A histidine flanked by the two cysteines of a metal-binding motif marks one edge of the site on the target, an HMA domain-containing protein from Alicyclobacillaceae. The binder is an antibody Fv, numbered sequentially along each chain. All structures and binding outcomes here come from computation, not measurement.

Target: MAEMTVKVLGMTCDHCKRAVEQALQALPGVSKAQANVAAGLATIEFTKQLSEEAVKVAIEDAGYDWGGKA

Starting design: VH: EVQLVQSGAELKKPGESLKISCKASGYNFLYHWMVWVRQMPGEGLEWMGSIYPAESDTRYSLSFEGRVTFSVDKSTTTAYLQWSSLKVSDSAIYYCARGFYGSRGKENHFPWGQGTLVTVSS VL: DIVMTQSPSSLSASVGDRVTITCRASQSIIEFLNWYQQKPGKAPKVLIYAADKLQSGIPSRFSGSGSGSHFTLTISSLQPEDFATYYCQEIYSIVKGTFGQGTKVEIK

Structure prediction before any mutation:
Amino acid sequence: MAEMTVKVLGMTCDHCKRAVEQALQALPGVSKAQANVAAGLATIEFTKQLSEEAVKVAIEDAGYDWGGKA
Amino acid sequence: EVQLVQSGAELKKPGESLKISCKASGYNFLYHWMVWVRQMPGEGLEWMGSIYPAESDTRYSLSFEGRVTFSVDKSTTTAYLQWSSLKVSDSAIYYCARGFYGSRGKENHFPWGQGTLVTVSS
Amino acid sequence: DIVMTQSPSSLSASVGDRVTITCRASQSIIEFLNWYQQKPGKAPKVLIYAADKLQSGIPSRFSGSGSGSHFTLTISSLQPEDFATYYCQEIYSIVKGTFGQGTKVEIK
């Protein structure tokens, strides 16, 4: 089980948290995604190799900005 | 600019194989789920399954598992739907569509292909 | 799995009528729901996304409302070109987007 923490810009409410978490949880190999709106972070647990580009695309298509790995 | 262009209509006989295509353009093909949808004559829309091109990770509806195969060609950004042996009951329109993301509402790109009519008759 | 139930399955209406179609989800999908219009021989066309947001180019007589598990599509004054089949789809499950069974709107 591996973990990645990334910065997510533009999250301002609980609705934003659910949208980000849903988009990340749809990625192959992700077991858990948890967004922290106040910190502007998302933590992703995964069981197989997870591409930073896949994470970036999911965040941006959910409507938020990728801020890089934390 | 986002487009999904499907291959043309097919007229086949029972027992023949078939591979139909969905050419994607205007977005990052590798990192978006591609969805296949069947519509039988006079009926509603039915999710067949999905494929994630970067890893060829597939999810099949229970009704279609073992009956069709999804694949992709990353170099041509094309998704494929394939039967090894067609039945008359496979006669339908088949759509590809890009998977959806949350409700934040960037531009309203919910791209669907134009559909491929498959007719299987003896 | 999320089950989407539309009602009615069909309806007959006249030009100028107000038409209401409902969709229920078997669990909360928040506002992650699209409404589509489909005419014979054509791919579905998005009317409403995210429960209540009007797609660009769609006439303002179409509106959506609801959140959680109960959603409504309304056509305020039915026009001749609105006779079609309408579908809801949950977009909560990105990998799988479950459709309602459809509502056929026919001319009376």

The light chain meets the target helix bearing that histidine, His15, along with Arg18 and Gln22. The heavy chain covers the target loop at Pro28, nearby Lys48, and a second helix running from Glu53 to Asp61. Each variant is compared with the working design, the best found so far.

## Variant 1: heavy-chain K106R

Lys106 in CDR-H3 only grazes target Glu60 and Gly63. The variant comes out level in the prediction and is set aside. Arginine forms a salt bridge with target Asp65, while light-chain Glu31 loses its hydrogen bond to target His15, so the changes may cancel.

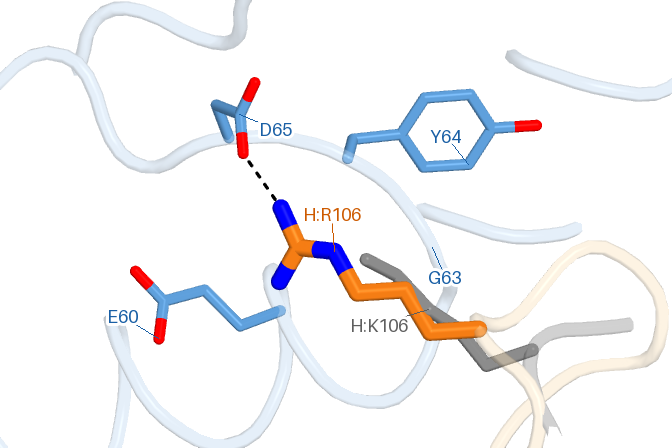
Heavy-chain K106R near target Glu60 and Asp65, with the old side chain gray, the new one orange and target residues blue. These views use one predicted model apiece and draw its polar contacts as dashes; the description keeps to bonds found in a majority of the models.

## Variant 2: heavy-chain Y31K, light-chain I30D

Tyr31 in CDR-H1 lies against target Glu53, Ala54 and Val57, and Ile30 in CDR-L1 against target Arg18. The pair comes out behind in the prediction. Lys31 touches only Ala54, Asp30 shifts to target His15, and heavy-chain Asp57 loses its salt bridge to target Lys48. Neither new charge pairs with its opposite, so packing seems to be surrendered for little return.

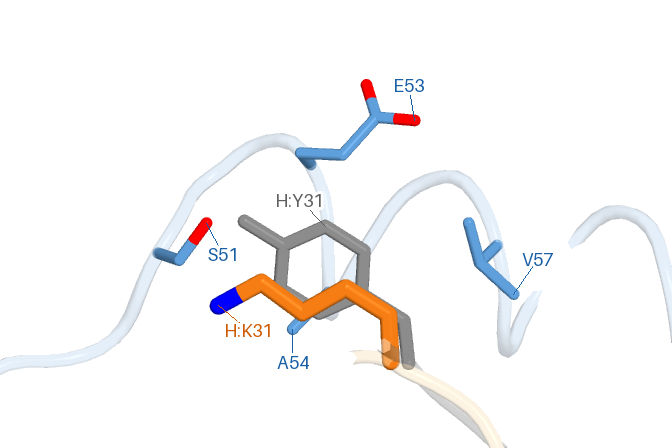
Heavy-chain Y31K beside target Glu53, Ala54 and Val57.

## Variant 3: light-chain I30Y

Ile30 rests on target Arg18. With tyrosine there, the design comes out ahead in the prediction and becomes the working design. The ring keeps that contact, and neighboring light-chain Glu31 gains a salt bridge to Arg18. Tyrosine may help position the arginine in this setting, although its own contacts show no clear advantage.

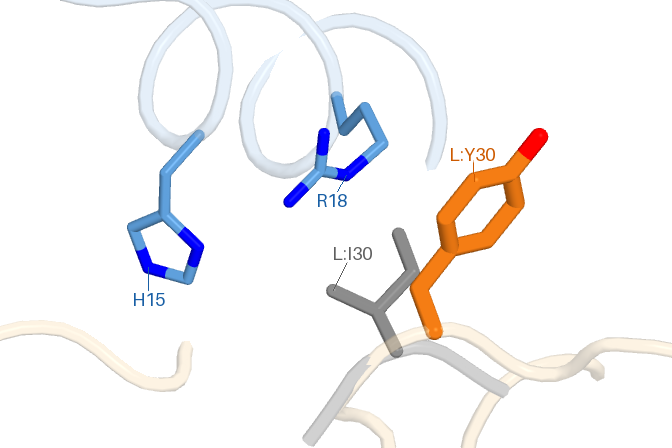
Light-chain I30Y with target His15 and Arg18.

## Variant 4: heavy-chain Y31W, light-chain V95I

Tyr31 covers target Glu53, Ala54 and Val57, while Val95 in CDR-L3 touches target Ala26. The prediction puts this combination behind. Both replacements keep those partners, and Trp31 also reaches target Ser51. The contacts do not explain the decline, which could stem from either mutation.

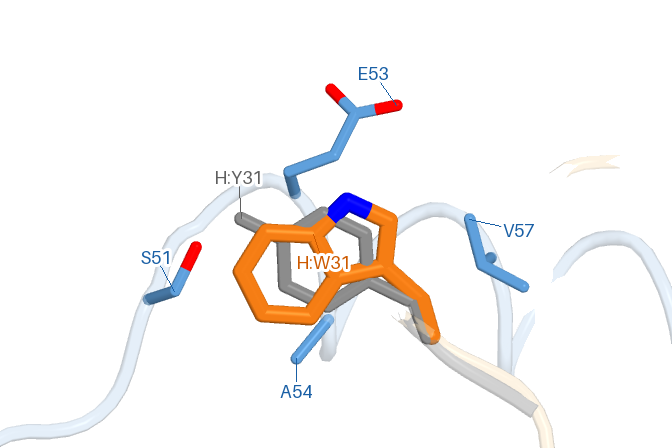
Heavy-chain Y31W with target Ser51, Glu53, Ala54 and Val57.

## Variant 5: light-chain E31Y and V95F

Glu31 in CDR-L1 hydrogen-bonds to target His15 and pairs with Arg18; Val95 meets target Ala26. This variant falls behind in the prediction. Tyr31 bonds to the His15 backbone but cannot form the salt bridge, and Phe95 finds no new partner. Heavy-chain Asp57 also loses target Lys48, though heavy-chain Lys106 gains target Asp65. Either the missing charge or the added bulk could be responsible.

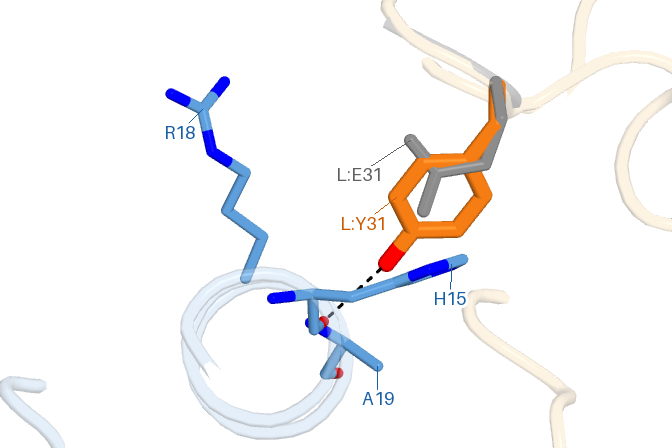
Light-chain E31Y near target His15, Arg18 and Ala19.

## Variant 6: heavy-chain Y52P, light-chain F32V

Tyr52 in CDR-H2 sits on target Leu27 and Pro28, and Phe32 in CDR-L1 on target Arg18 and Ala19. The variant comes out far behind in the prediction, with no reliable placement on the target. Removing a ring from each chain probably strips away too much packing, and proline may also distort CDR-H2.

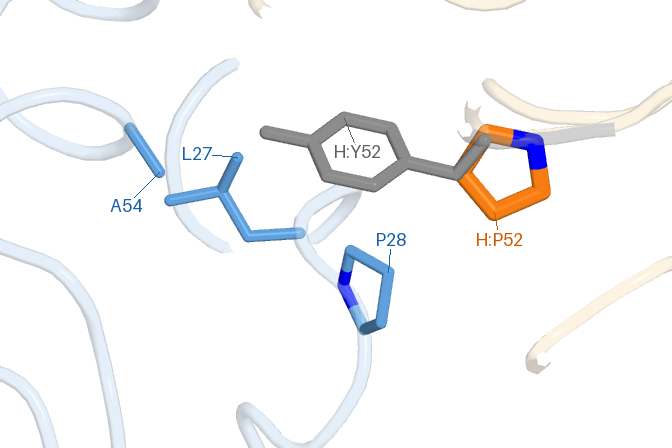
Heavy-chain Y52P near target Leu27 and Pro28, with the variant laid onto the earlier design's pose.

## Variant 7: heavy-chain H109Y

His109 in CDR-H3 has no consistent contact with the target. Its replacement leaves the design behind in the prediction. Tyrosine makes no steady contact either, but heavy-chain Arg104 trades target Gly63 for His15, suggesting an indirect effect on loop shape.

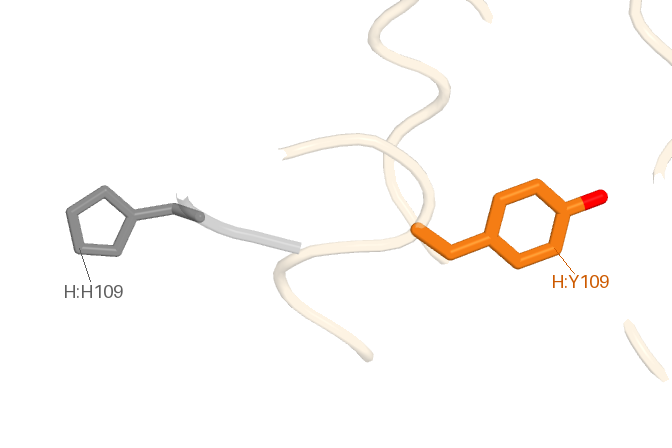
Heavy-chain H109Y, with the old binder laid onto the new pose and no target residue close enough to draw.

## Variant 8: heavy-chain D57F

Asp57 in CDR-H2 touches target Pro28 and forms a salt bridge with Lys48. The prediction shows essentially no change, and the working design stands. Phenylalanine keeps the proline contact without the bridge, which may be dispensable because heavy-chain Glu55 also pairs with Lys48.

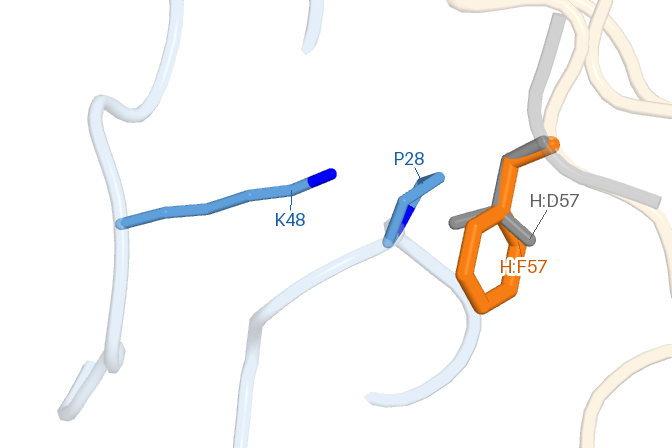
Heavy-chain D57F with target Pro28 and Lys48.

## Variant 9: heavy-chain N28Y and Y31R

In CDR-H1, Asn28 brushes target Glu53 and Val57, while Tyr31 packs against both and Ala54. Together the mutations come out far behind in the prediction. Tyr28 lies on Glu53 and Val57 and hydrogen-bonds to the former, but Arg31 retains only Ala54 and Val57. Heavy-chain Glu55 also loses its bridge to target Lys48. A ring at 28 apparently cannot substitute for one at 31, though the two effects are not separated.

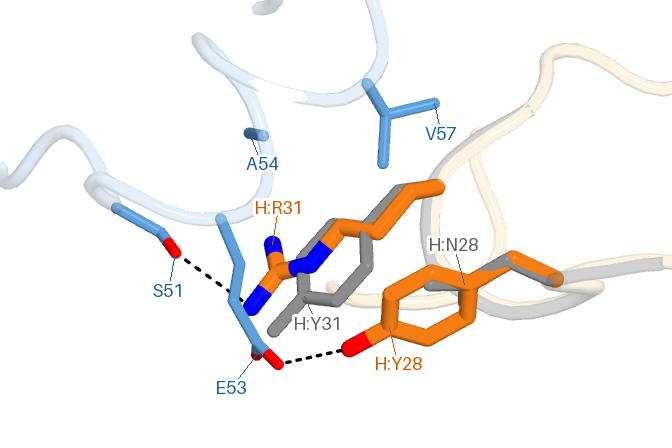
Heavy-chain Y31R and N28Y near target Glu53, Ala54 and Val57.

## Variant 10: heavy-chain R104Y

Arg104 in CDR-H3 leans on target Gly63 and Tyr64. This variant ties with the working design in the prediction and is not kept. Tyrosine only skims target Ala19, Ala62 and Gly63, while heavy-chain Lys106 gains a salt bridge to target Asp65. The arginine's packing is probably minor or readily offset.

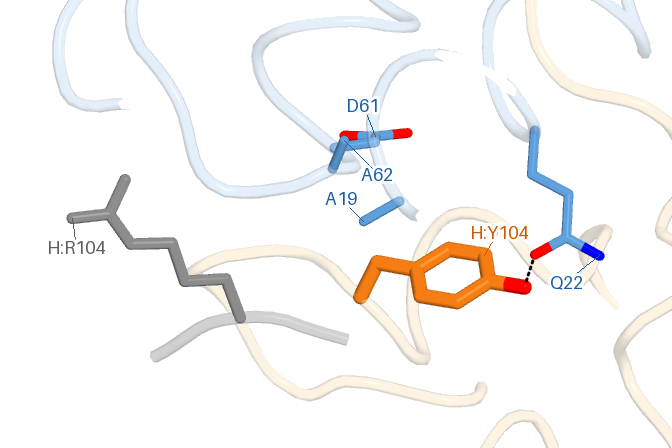
Heavy-chain R104Y near target Ala19 and Ala62, with the old binder laid onto the new pose.

## Variant 11: heavy-chain Y31W

Tyr31, which packs against target Glu53, Ala54 and Val57, is now mutated alone. Tryptophan comes out behind in the prediction. It again keeps those contacts and adds Ser51, so this mutation could by itself account for the result of variant 4. The larger ring may fit the helix less well despite touching more of it.

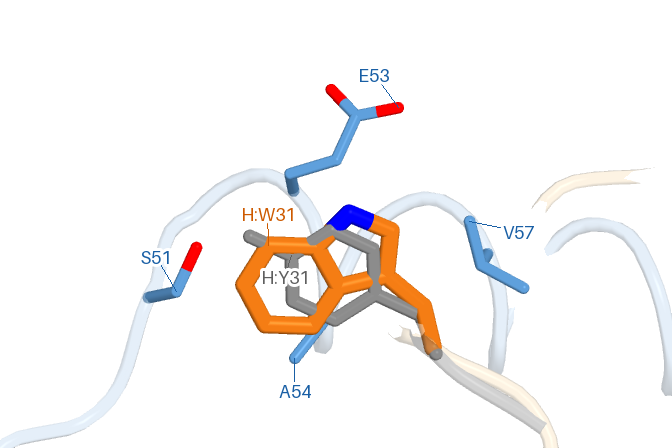
Heavy-chain Y31W against target Ser51, Glu53, Ala54 and Val57.

## Variant 12: heavy-chain F100N

Phe100 in CDR-H3 makes no lasting target contact. The prediction places the variant ahead, and it becomes the working design. Asparagine just reaches target Asp61, which gains a backbone hydrogen bond with heavy-chain Tyr101 and loses its bond to heavy-chain His32. A smaller, polar residue may let CDR-H3 settle against the acid.

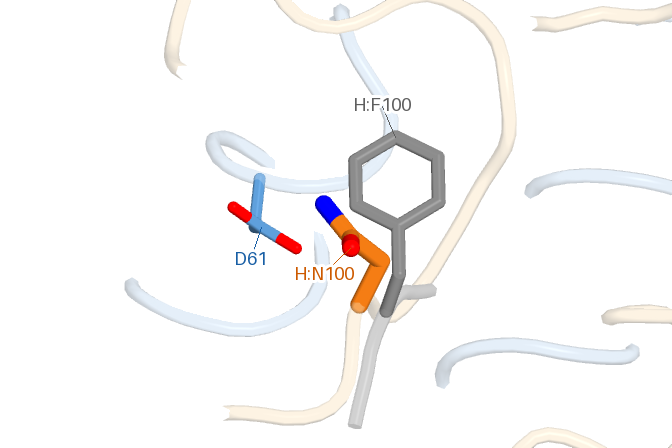
Heavy-chain F100N beside target Asp61.

## Variant 13: heavy-chain N28R and H32Y

Asn28 now hydrogen-bonds to target Glu53 and touches Val57; His32, also in CDR-H1, rests on Val57 and Asp61. The pair comes out ahead in the prediction, and both are carried forward. Arg28 lies along Glu53 and Val57 and forms a salt bridge with the glutamate. Tyr32 preserves the packing and restores a hydrogen bond to Asp61. Each plausibly suits this acidic helix, but neither can be credited alone.

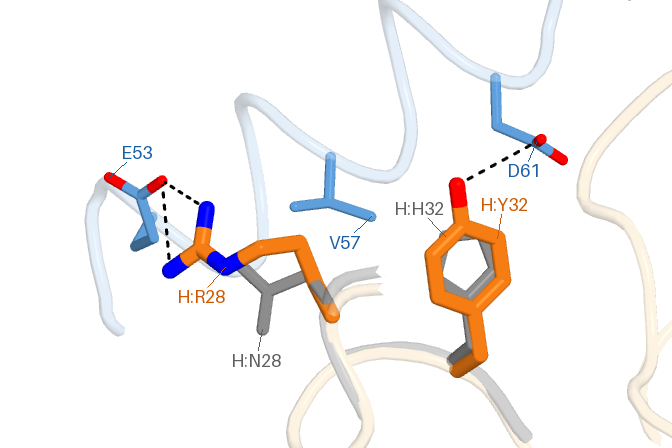
Heavy-chain H32Y and N28R with target Glu53, Val57 and Asp61.

## Variant 14: heavy-chain Y32D and D57E

Tyr32 packs on target Val57 and bonds to Asp61, while Asp57 engages target Pro28 and Lys48. In the prediction, this variant ends up behind. Glu57 keeps both partners, but Asp32 puts a negative charge beside Asp61, and heavy-chain Tyr101 loses target Leu27 and Ala58. Repulsion and lost packing probably outweigh several salt bridges gained elsewhere.

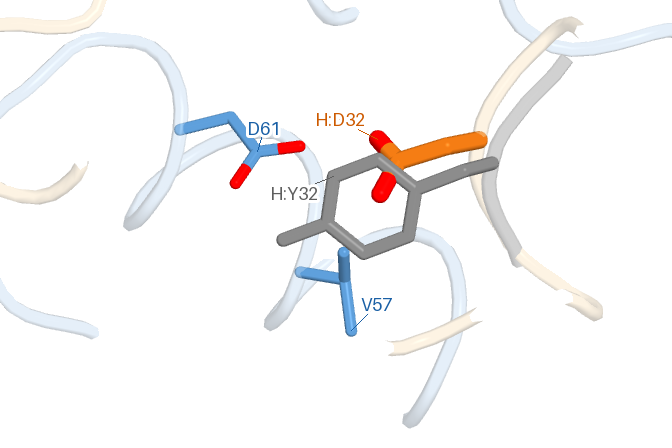
Heavy-chain Y32D near target Val57 and Asp61.

## Variant 15: heavy-chain Y32L and W33N

Tyr32 holds target Val57 and Asp61. Next to it, Trp33 lies on target Pro28 and hydrogen-bonds to the Ala26 backbone. The double mutant comes out far behind in the prediction. Leu32 packs but cannot bond to Asp61, Asn33 scarcely reaches Ala26, and heavy-chain Tyr101 loses target Ala23 and Leu27. New light-chain contacts apparently cannot replace two rings that both pack and donate hydrogen bonds.

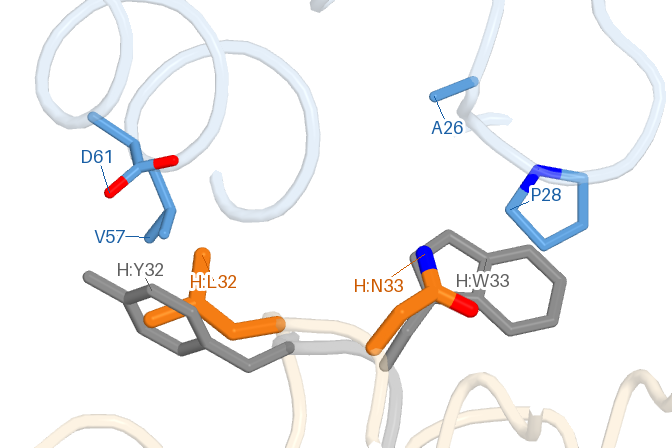
Heavy-chain Y32L and W33N with target Ala26, Pro28, Val57 and Asp61.

## Variant 16: heavy-chain W33V and Y101M

Trp33 engages target Ala26 and Pro28. Tyr101 in CDR-H3 spans both target helices, touching Ala23, Ala26, Leu27, Ala58 and Asp61. The prediction leaves this variant far behind and yields no trustworthy bound arrangement. Both replacements are hydrophobic, so the likely loss is the broad aromatic shape, together with tryptophan's hydrogen bond.

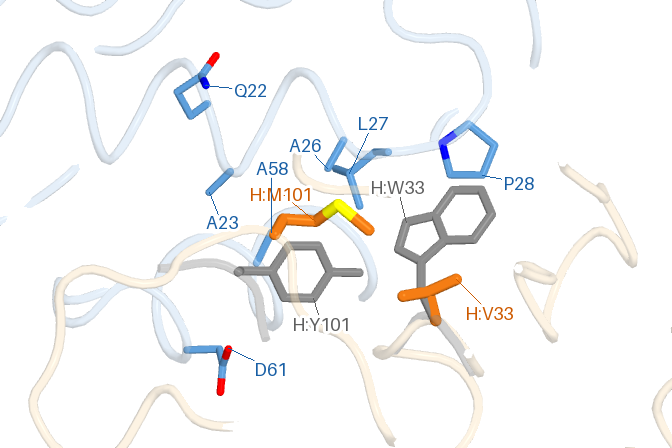
Heavy-chain Y101M and W33V near target Ala23, Ala26, Pro28 and Asp61, with the variant laid onto the earlier design's pose.

## Variant 17: light-chain Y30I

This mutation reverses variant 3 by removing the tyrosine that rests on target Arg18. The two designs come out about even in the prediction, and Tyr30 stays. Isoleucine touches both Arg18 and His15. Tyrosine's earlier advantage may depend on context, since the light-chain Glu31 salt bridge that accompanied it is absent from the current working design.

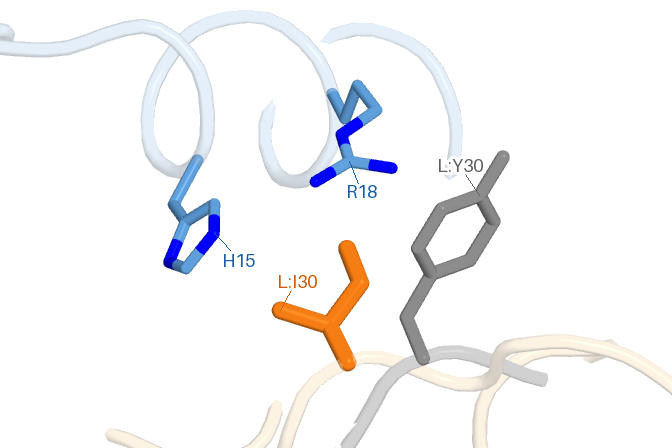
Light-chain Y30I beside target His15 and Arg18.

## What the target favors

The best design overall is variant 13, which carries light-chain I30Y and heavy-chain N28R, H32Y and F100N. It comes out far ahead of the start in the prediction, with a confidently modelled interface.

Final design: VH: EVQLVQSGAELKKPGESLKISCKASGYRFLYYWMVWVRQMPGEGLEWMGSIYPAESDTRYSLSFEGRVTFSVDKSTTTAYLQWSSLKVSDSAIYYCARGNYGSRGKENHFPWGQGTLVTVSS VL: DIVMTQSPSSLSASVGDRVTITCRASQSIYEFLNWYQQKPGKAPKVLIYAADKLQSGIPSRFSGSGSGSHFTLTISSLQPEDFATYYCQEIYSIVKGTFGQGTKVEIK

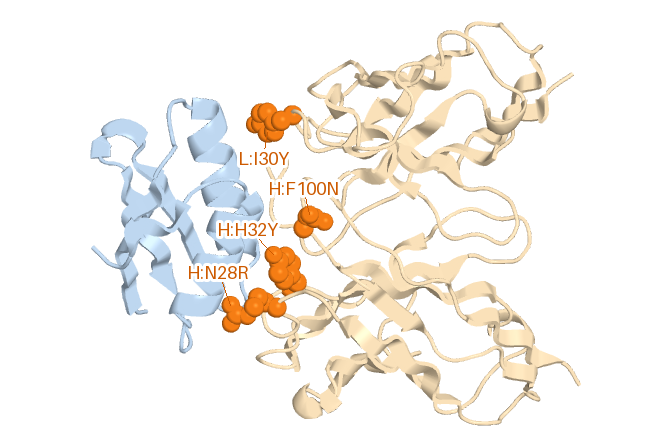
The final complex, with the target pale blue, the binder pale orange and side chains that differ from the start as orange spheres.

The predictions favor an aromatic heavy-chain core, with Tyr101 between the target helices and Trp33 and Tyr52 on the Pro28 loop, although these were mutated only in pairs. Along the target's acidic helix, they favor heavy-chain Tyr31 over Ala54 and Val57, Arg28 opposite Glu53, and hydrogen-bond donors for Asp61 from Tyr32 and the Tyr101 backbone. Beside them, small, polar Asn100 is preferred to phenylalanine.

The edges appear more tolerant: heavy-chain positions 57, 104 and 106 each accept a substitution, and light-chain position 30 takes tyrosine or isoleucine in the final setting. The predictions support keeping heavy-chain Glu55 by target Lys48, light-chain Glu31 by His15 and light-chain Phe32 on Ala19, though none was mutated alone. They weigh against shrinking the central rings, placing an acid beside target Asp61, and replacing heavy-chain Tyr31 or His109 with a larger ring.